# Refining a minibinder against 7,8-dihydroneopterin aldolase

A proline, flanked by isoleucine and valine, sits midway along a proline-rich loop of our target, the folate-pathway enzyme 7,8-dihydroneopterin aldolase from Actinomycetota.

Target sequence: MSTDSITLTGLRVNAHHGLYDFERENGQDFVIDVTVWLDLSGASDSIDRTINYGELAVEVTDAVATNPVDLIETVAERVAAVVLAHEAAERVQVTVHKPEAPIPVPFTDVAVTLTRSRPARVHA

The starting binder is a helical protein of 67 residues: SEEEIDRMMEILRELVRYLKNPRIIQALQLLEELREKGEIDLLRTYLSAFYEWVMEEVERRRRRRRR

Here is the predicted structure of the unmutated complex.
């Protein structure tokens, strides 16, 4: 697996994910961090030989902004799937932050981080 | 009791309105939904923690206003 990566940090998306009715009605901001591992050695100054991080940012934003779900774990899985749909992507780490989560104690942030890999494929 | 819970929530609604803190406002919305859905055991647990948070914030504001 490649050790090279592209990182998108701090994608802020307003969406209506949440377990509670007021979250679904009001919405809140989520912040997304993505690191995707891919082989960058063959890019040769060509956008077609890498993942276009502008397009990726839009795709991730759209995936988070739509189709509300209960858990940020589910949002993270969805984002991972979007990233891994790019054939060049070998592995992805996704963090979904919910800084406005309705928690009845003072806190700064709550987040879920997961890592997913494309299965290794070997053809003789 | 549920009557004690309802009285405490009424007090908290006034204090939260006074504080105007977005995080505290959203936490109150959580408590309101738990009450509405009959999640009384969880509500009681959260209410205790929330009351302490709100009262600390009220005290902080009073200290800042003291001459």
């Amino acid at each position: 697996m490649s050790t090279d990566s592209i990182t998108l940090t701090g994608l802020r998306v307003n969406a209506h994910h949440g377990l509670y009715d007021f979250e679904r009605e009001n919405g809140q901001d989520f912040v997304i961090d993505v690191t995707v591992w891919l082989d960058l050695s063959g890019a040769s100054d060509s956008i077609d030989r890498t993942i276009n991080y502008g397009e990726l940012a839009v795709e991730v934003t759209d995936a988070v902004a739509t189709n509300p779900v209960d858990l940020i774990e589910t949002v993270a899985e969805r984002v991972a799937a979007v990233v891994l749909a790019h054939e060049a992507a070998e592995r992805v780490q996704v963090t979904v932050h919910k800084p406005e989560a309705p928690i009845p104690v003072p806190f700064t942030d709550v987040a879920v981080t997961l890592t997913r890999s494309r299965p290794a494929r070997v053809h003789a | 009791s549920e009557e004690e819970i309802d009285r405490m929530m009424e007090i908290l609604r006034e204090l939260v309105r006074y504080l105007k803190n977005p995080r505290i406002i959203q936490a109150l919305q959580l408590l309101e939904e738990l009450r509405e859905k009959g999640e009384i055991d969880l509500l009681r647990t959260y209410l205790s923690a929330f009351y302490e948070w709100v009262m600390e914030e009220v005290e902080r504001r009073r200290r800042r206003r003291r001459r």

All structures and outcomes here come from a computational model and, however plausible, have not been measured. Each trial applies one or more replacements to the incumbent, the best design so far.

## Trial 1: L30F

Leu30, in the binder's second helix, becomes phenylalanine. Its contacts are unknown because the starting design cannot be placed reliably on the target. Under L30F, predicted affinity goes down. The variant's placement is also uncertain, so no contact explains the loss, and the replacement is dropped.

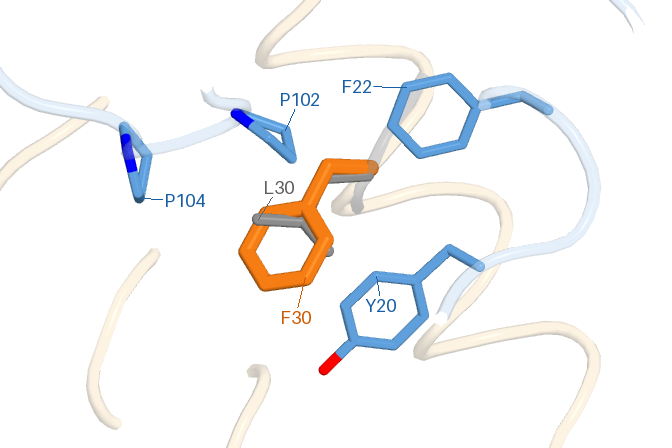
L30F near target Tyr20, Phe22, Pro102 and Pro104, with the old side chain gray, the new one orange and target residues blue. Throughout, dashed lines are the polar contacts of just the one model drawn; the text goes by what most predictions agree on, which may be fewer bonds.

## Trial 2: A27W and F50L

Ala27 in the second helix becomes tryptophan, and Phe50 in the third becomes leucine; neither has known contacts. This variant is predicted to engage the target less strongly than the incumbent does. There is still no trustworthy complex to interpret, and the starting design stays.

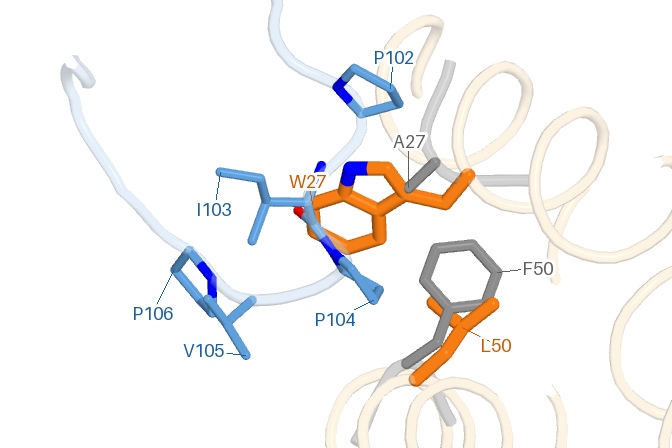
A27W and F50L beside target Pro102 through Pro106.

## Trial 3: R23Q

Arg23 in the second helix, also without known contacts, becomes glutamine. On this prediction, R23Q would make binding stronger, and it is carried forward. The binder now takes a definite position, with Gln23 hydrogen-bonding to the backbone of target Pro99, Phe107 and Thr108 and resting against Phe107. An amide can both donate and accept hydrogen bonds, which probably suits this exposed backbone.

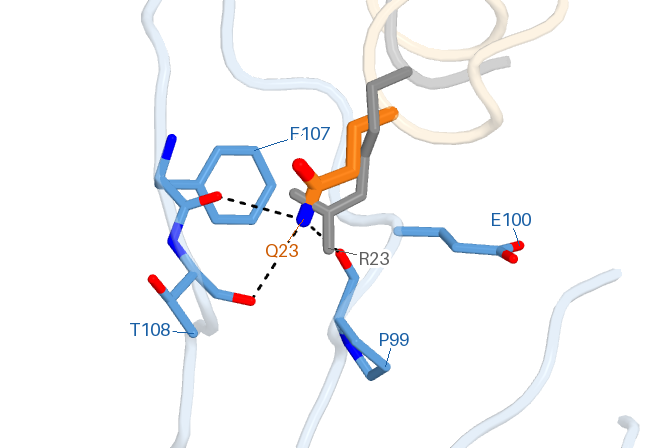
R23Q with target Pro99, Glu100, Phe107 and Thr108.

## Trial 4: Q29M

Gln29, which lies against target Phe22 from the second helix, becomes methionine. Once Q29M is introduced, the design is expected to bind more tightly, and it becomes the incumbent. Met29 meets the same ring, so the gain may come from giving that aromatic surface a flexible, nonpolar partner.

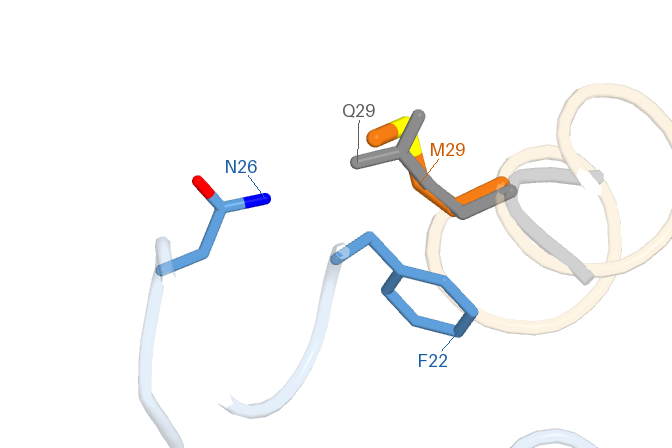
Q29M with target Phe22 and Asn26.

## Trial 5: A27W and W53L

Ala27, which grazes target Pro102, Ile103 and Pro104, becomes tryptophan. Trp53, which covers target Pro104, Val105 and Pro106 from the third helix, becomes leucine. It would seem that the pair leaves predicted affinity far lower, and it is discarded. The binder no longer settles reliably on the target. Crowding at position 27, lost surface at 53, or both could be responsible.

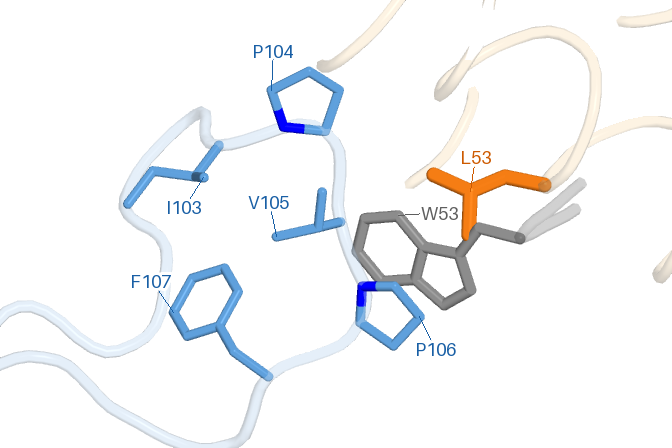
W53L beside target Ile103 through Phe107.

## Trial 6: A27L, L30A and F50I

Ala27, at the loop's edge, becomes leucine. Leu30, touching target Tyr20, Phe22 and Pro102, becomes alanine. Phe50, which contacts target Pro104 and shares a backbone hydrogen bond with it, becomes isoleucine. When evaluated, this binder is predicted to bind more weakly than the incumbent, which stays.

Leu27 makes fuller contact with the loop and Ala30 keeps its partners, but Ile50 lacks the hydrogen bond. Binder Gln26 also shifts toward target Phe22 and Gln28. The helices may sit differently, though no single replacement can be blamed.

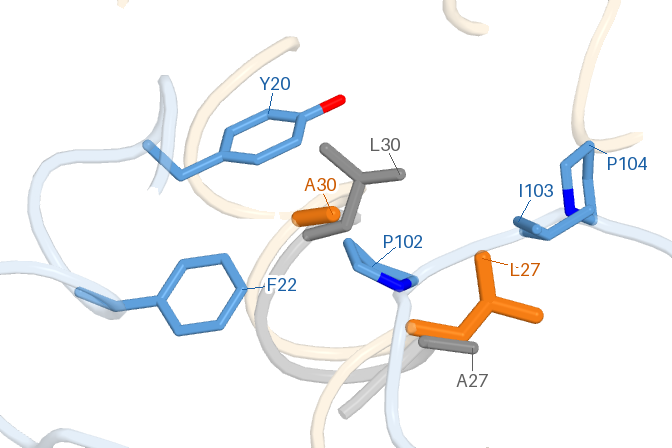
L30A and A27L with target Tyr20, Phe22 and Pro102 through Pro104.

## Trial 7: L30A

Leu30, against target Tyr20, Phe22 and Pro102, now becomes alanine on its own. Under L30A, computed affinity holds roughly steady, and the incumbent keeps leucine. Ala30 no longer reaches Pro102, and binder Glu33 loses a contact with Phe22. However, binder Gln26 picks up Pro102 and binder Leu34 picks up Tyr20, so neighbors appear to compensate.

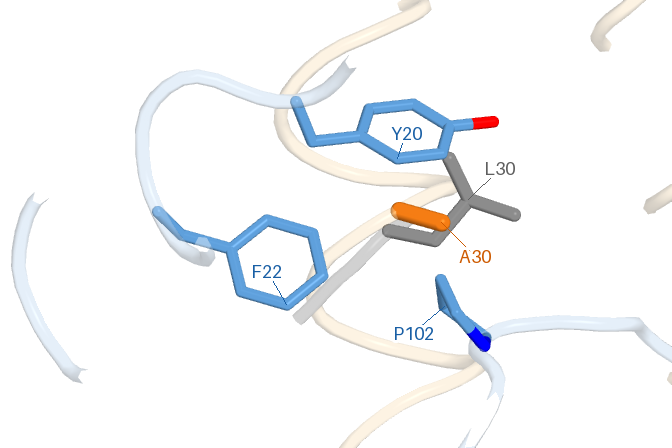
L30A with target Tyr20, Phe22 and Pro102.

## Trial 8: R67Q

Arg67, at the binder's tail and without lasting target contact, becomes glutamine. The variant is modelled to engage the target about as strongly as the incumbent does, and is not retained. Gln67 also stays clear of the interface, which probably explains the result.

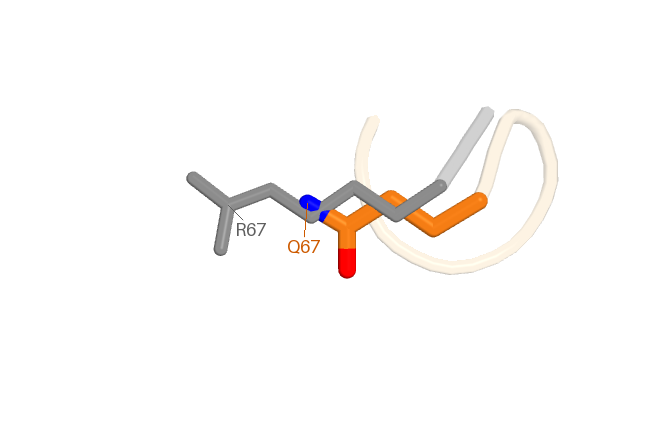
R67Q, with no target residue near enough to draw.

## Trial 9: M29F, A49F and W53L

Phenylalanine replaces both Met29, on target Phe22, and Ala49, which skims target Pro104 and Val105 from the third helix. Leucine replaces Trp53, over target Pro104 through Pro106. On this prediction, the combination would make binding weaker, so it is dropped.

Phe29 and Leu53 keep the old partners, and Phe49 leans on Val105. Yet binder Gln23 loses its hydrogen bond to target Phe107, and binder Phe50 loses its packing against Pro104. Redistributing bulk may disturb the fit along the loop.

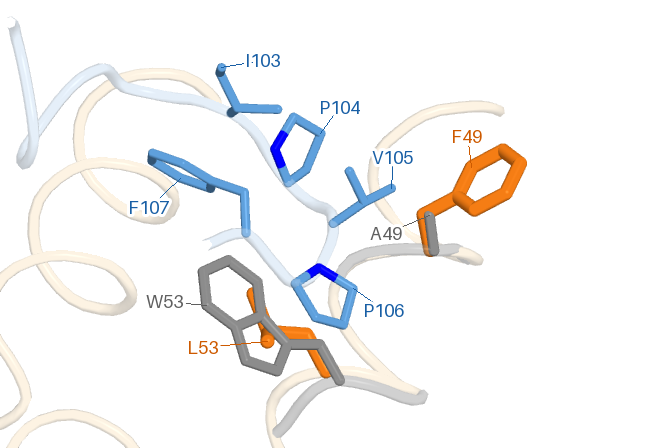
W53L and A49F beside target Ile103 through Phe107.

## Trial 10: Q26N, L30A and Y46Q

Gln26 in the second helix, which touches target Glu100 and hydrogen-bonds to its backbone, becomes asparagine. Leu30, on target Tyr20, Phe22 and Pro102, becomes alanine. Tyr46 in the third helix, on target Pro104, becomes glutamine. Once these are introduced, the design is predicted to bind more tightly, and all three are carried forward.

Asn26 keeps the hydrogen bond while nestling against Phe22 and Pro102. Ala30 retains Tyr20 and Pro102, and Gln46 retains Pro104. The shorter amide may fit better between the two target segments, but it is not tested alone.

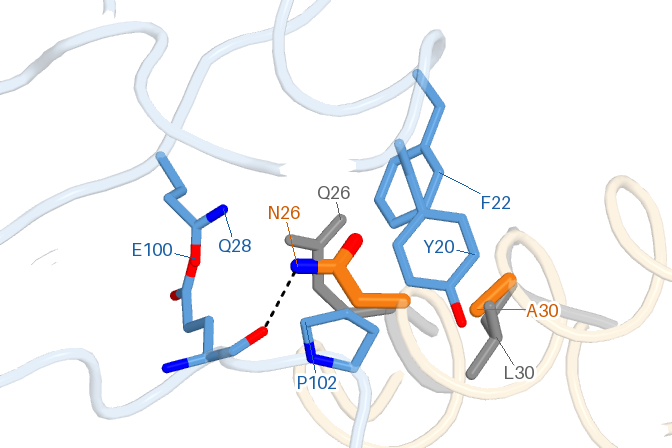
Q26N and L30A with target Tyr20, Phe22, Gln28, Glu100 and Pro102.

## Trial 11: Q23K, A30I and A49I

Lysine replaces Gln23, bonded to the backbone of target Pro99, Phe107 and Thr108. Isoleucine replaces Ala30, on target Tyr20 and Pro102, and Ala49, just within reach of target Pro104 and Val105. These replacements would seem to leave modelled affinity far lower, and none is kept.

Lys23 lacks the bond to Pro99, Ile30 adds target Phe22, and Ile49 only brushes the loop. Meanwhile, binder Glu33 parts from target Asp21, losing a backbone hydrogen bond. That loss may contribute, as may isoleucine's branching, which suits helices less well than alanine.

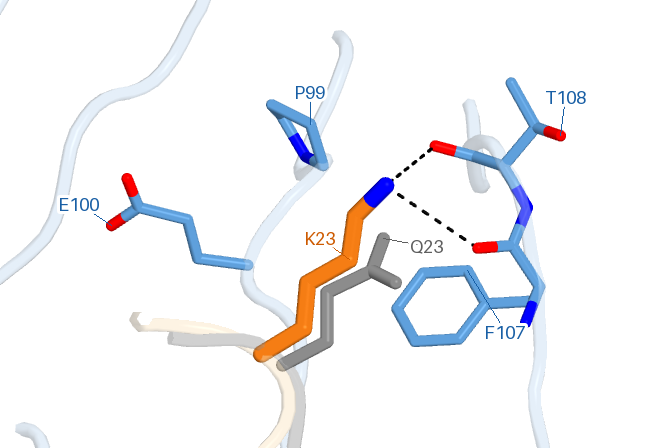
Q23K with target Pro99, Glu100, Phe107 and Thr108.

## Trial 12: M29F, A30T and Q46I

Met29, on target Phe22, becomes phenylalanine. Ala30, on target Tyr20 and Pro102, becomes threonine, and Gln46, on target Pro104, becomes isoleucine. On evaluation, this binder is expected to bind far more weakly than the incumbent, and is discarded. Its position becomes uncertain, so contacts cannot explain why. Threonine, like isoleucine, branches next to the backbone, hinting that position 30 may dislike that shape.

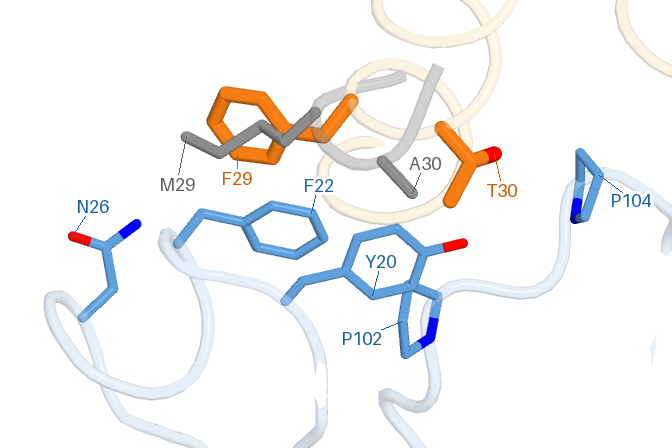
A30T and M29F with target Tyr20, Phe22, Asn26, Pro102 and Pro104.

## Trial 13: R13K, Q46Y and F50L

Arg13 in the first helix, with no stable target contact, becomes lysine. Gln46 reverts to tyrosine and Phe50 becomes leucine; both old residues touch target Pro104. Under these replacements, predicted affinity stays about level, and the incumbent stands.

Lys13 stays off the target, Tyr46 and Leu50 both meet Pro104, and Leu50 preserves the backbone hydrogen bond. Unless opposing effects cancel, an aromatic ring seems optional at positions 46 and 50.

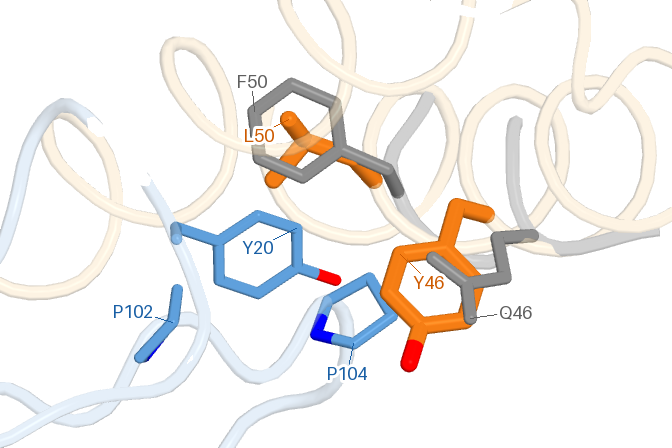
Q46Y and F50L with target Tyr20, Pro102 and Pro104.

## Trial 14: Q23K and A30L

Gln23, bonded to the target loop's backbone, becomes lysine, and Ala30, on target Tyr20 and Pro102, becomes leucine. This variant is computed to engage the target about as strongly as the incumbent, which remains.

Lys23 hydrogen-bonds only to target Pro99 but also lies along Phe107 and Thr108, while Leu30 adds target Phe22. Lysine is tolerated here, so it probably does not explain trial 11 by itself.

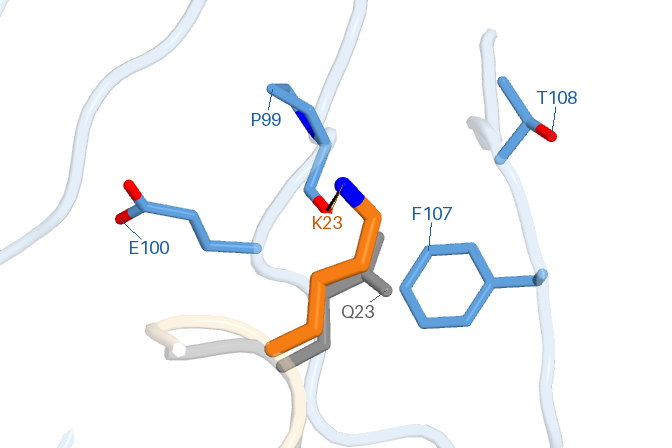
Q23K beside target Pro99, Glu100, Phe107 and Thr108.

## Trial 15: E33H

Glu33 in the second helix becomes histidine. The glutamate touches target Tyr20 and Asp21, sits near Asp21's like charge, and hydrogen-bonds to the backbone of Asp21 and Phe22. On this prediction, E33H would make binding much weaker, so glutamate stays.

His33 keeps only Tyr20. Binder Ala30 also loses target Pro102, and binder Phe50 loses its bond to target Pro104. A carboxylate accepts hydrogen bonds well from backbone amides, and that benefit apparently outweighs the repulsion.

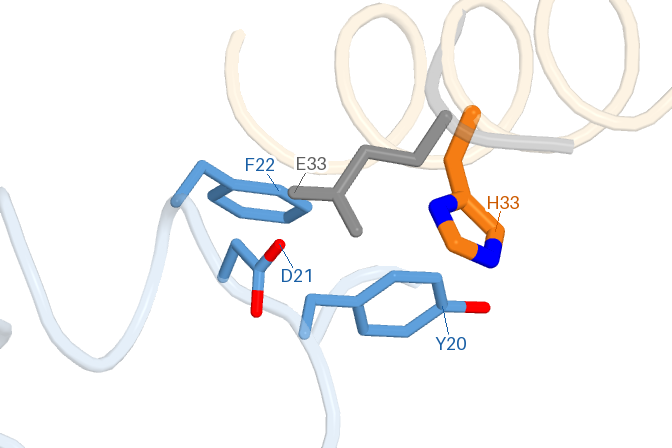
E33H with target Tyr20, Asp21 and Phe22.

## Trial 16: E56D

Glu56 in the third helix, with no persistent target contact, shortens to aspartate. Once E56D is introduced, the design is predicted to be neither appreciably tighter nor weaker, and the incumbent stays. Asp56 keeps the charge and likewise finds no partner, the likely reason that little changes.

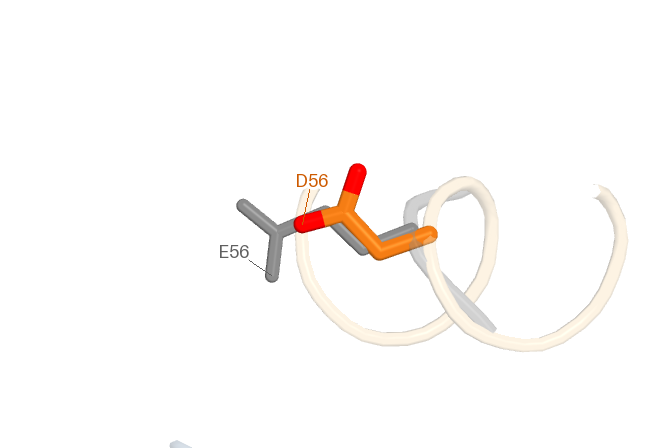
E56D, with no target residue close enough to show.

## Trial 17: W53Y

Trp53, now spanning target Pro104 through Phe107, becomes tyrosine. It would seem that W53Y leaves computed affinity lower, and tryptophan is retained. Tyr53 covers Pro104 through Pro106 but misses Phe107, and binder Phe50 loses its backbone bond to Pro104. The larger indole probably helps seat the helix against the loop.

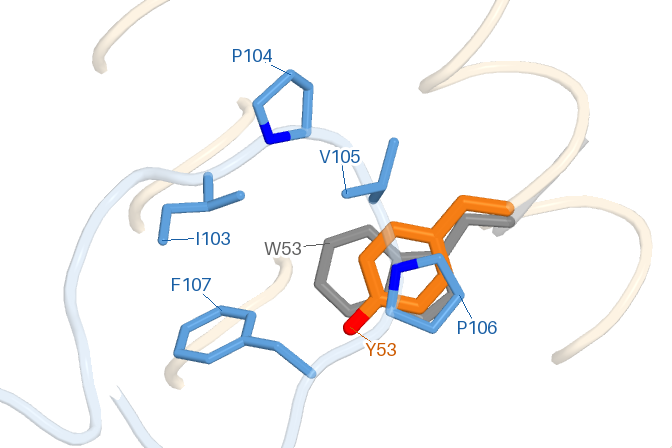
W53Y beside target Ile103 through Phe107.

## Trial 18: A49L and F50L

Leucine replaces both Ala49, in glancing contact with target Pro104 and Val105, and Phe50, which touches Pro104 and shares a backbone bond with it. When evaluated, this binder is predicted to bind more strongly than the incumbent, and both replacements are kept.

Leu49 rests fully against Pro104 and Val105, and Leu50 preserves the contact and the bond, although binder Ala30 slips off target Pro102. Added nonpolar contact at position 49 is a plausible cause, but neither replacement is tested alone.

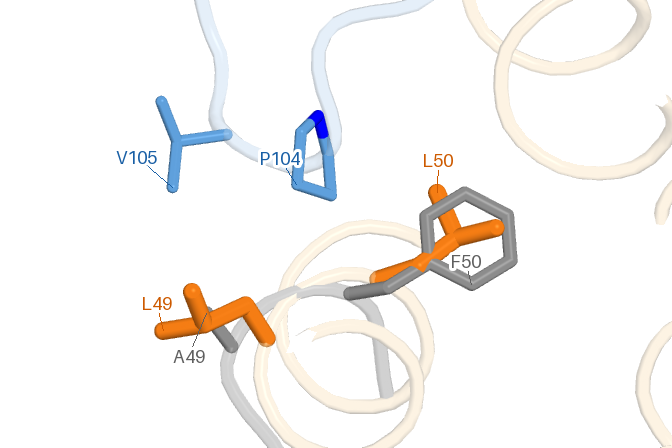
A49L and F50L with target Pro104 and Val105.

## The resulting design

The best design carries R23Q, Q26N, Q29M, L30A, Y46Q, A49L and F50L. It has a confidently modelled interface and is predicted to bind far better than the start.

Final sequence: SEEEIDRMMEILRELVRYLKNPQIINALMALEELREKGEIDLLRTQLSLLYEWVMEEVERRRRRRRR

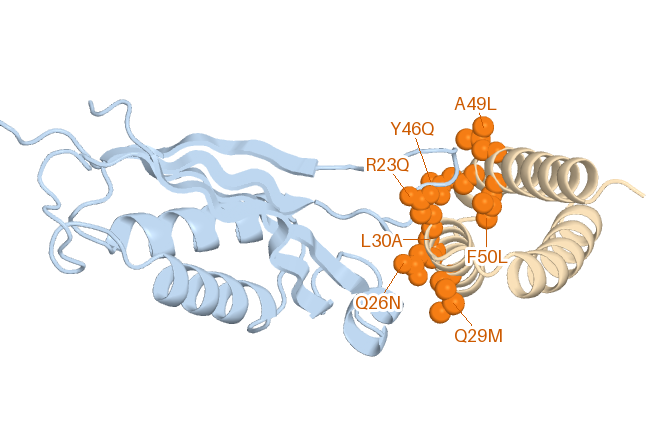
The final complex, with the target pale blue, the binder pale orange and side chains that differ from the start as orange spheres.

## What this target wants

The predictions favor hydrogen bonds to exposed target backbone, combined with nonpolar cover. On the binder's second helix, Gln23 and Asn26 offer amides to the proline-rich loop, though lysine at 23 is tolerated in one combination. Glu33 offers a carboxylate to the backbone of target Asp21 and Phe22. Methionine at 29 suits target Phe22, and position 30 accepts alanine or leucine.

On the third helix, the predictions favor a broad tryptophan at 53 across target Pro104 through Phe107. They also favor leucines at 49 and 50 around Pro104, with the backbone bond from position 50 intact.

They disfavor histidine at 33 and smaller side chains at 53. Bulk at 27, phenylalanine at 29, isoleucine or threonine at 30, and isoleucine at 50 also warrant caution, though each appears only alongside other replacements. Changes away from the interface, at 56 and 67, bring no predicted benefit.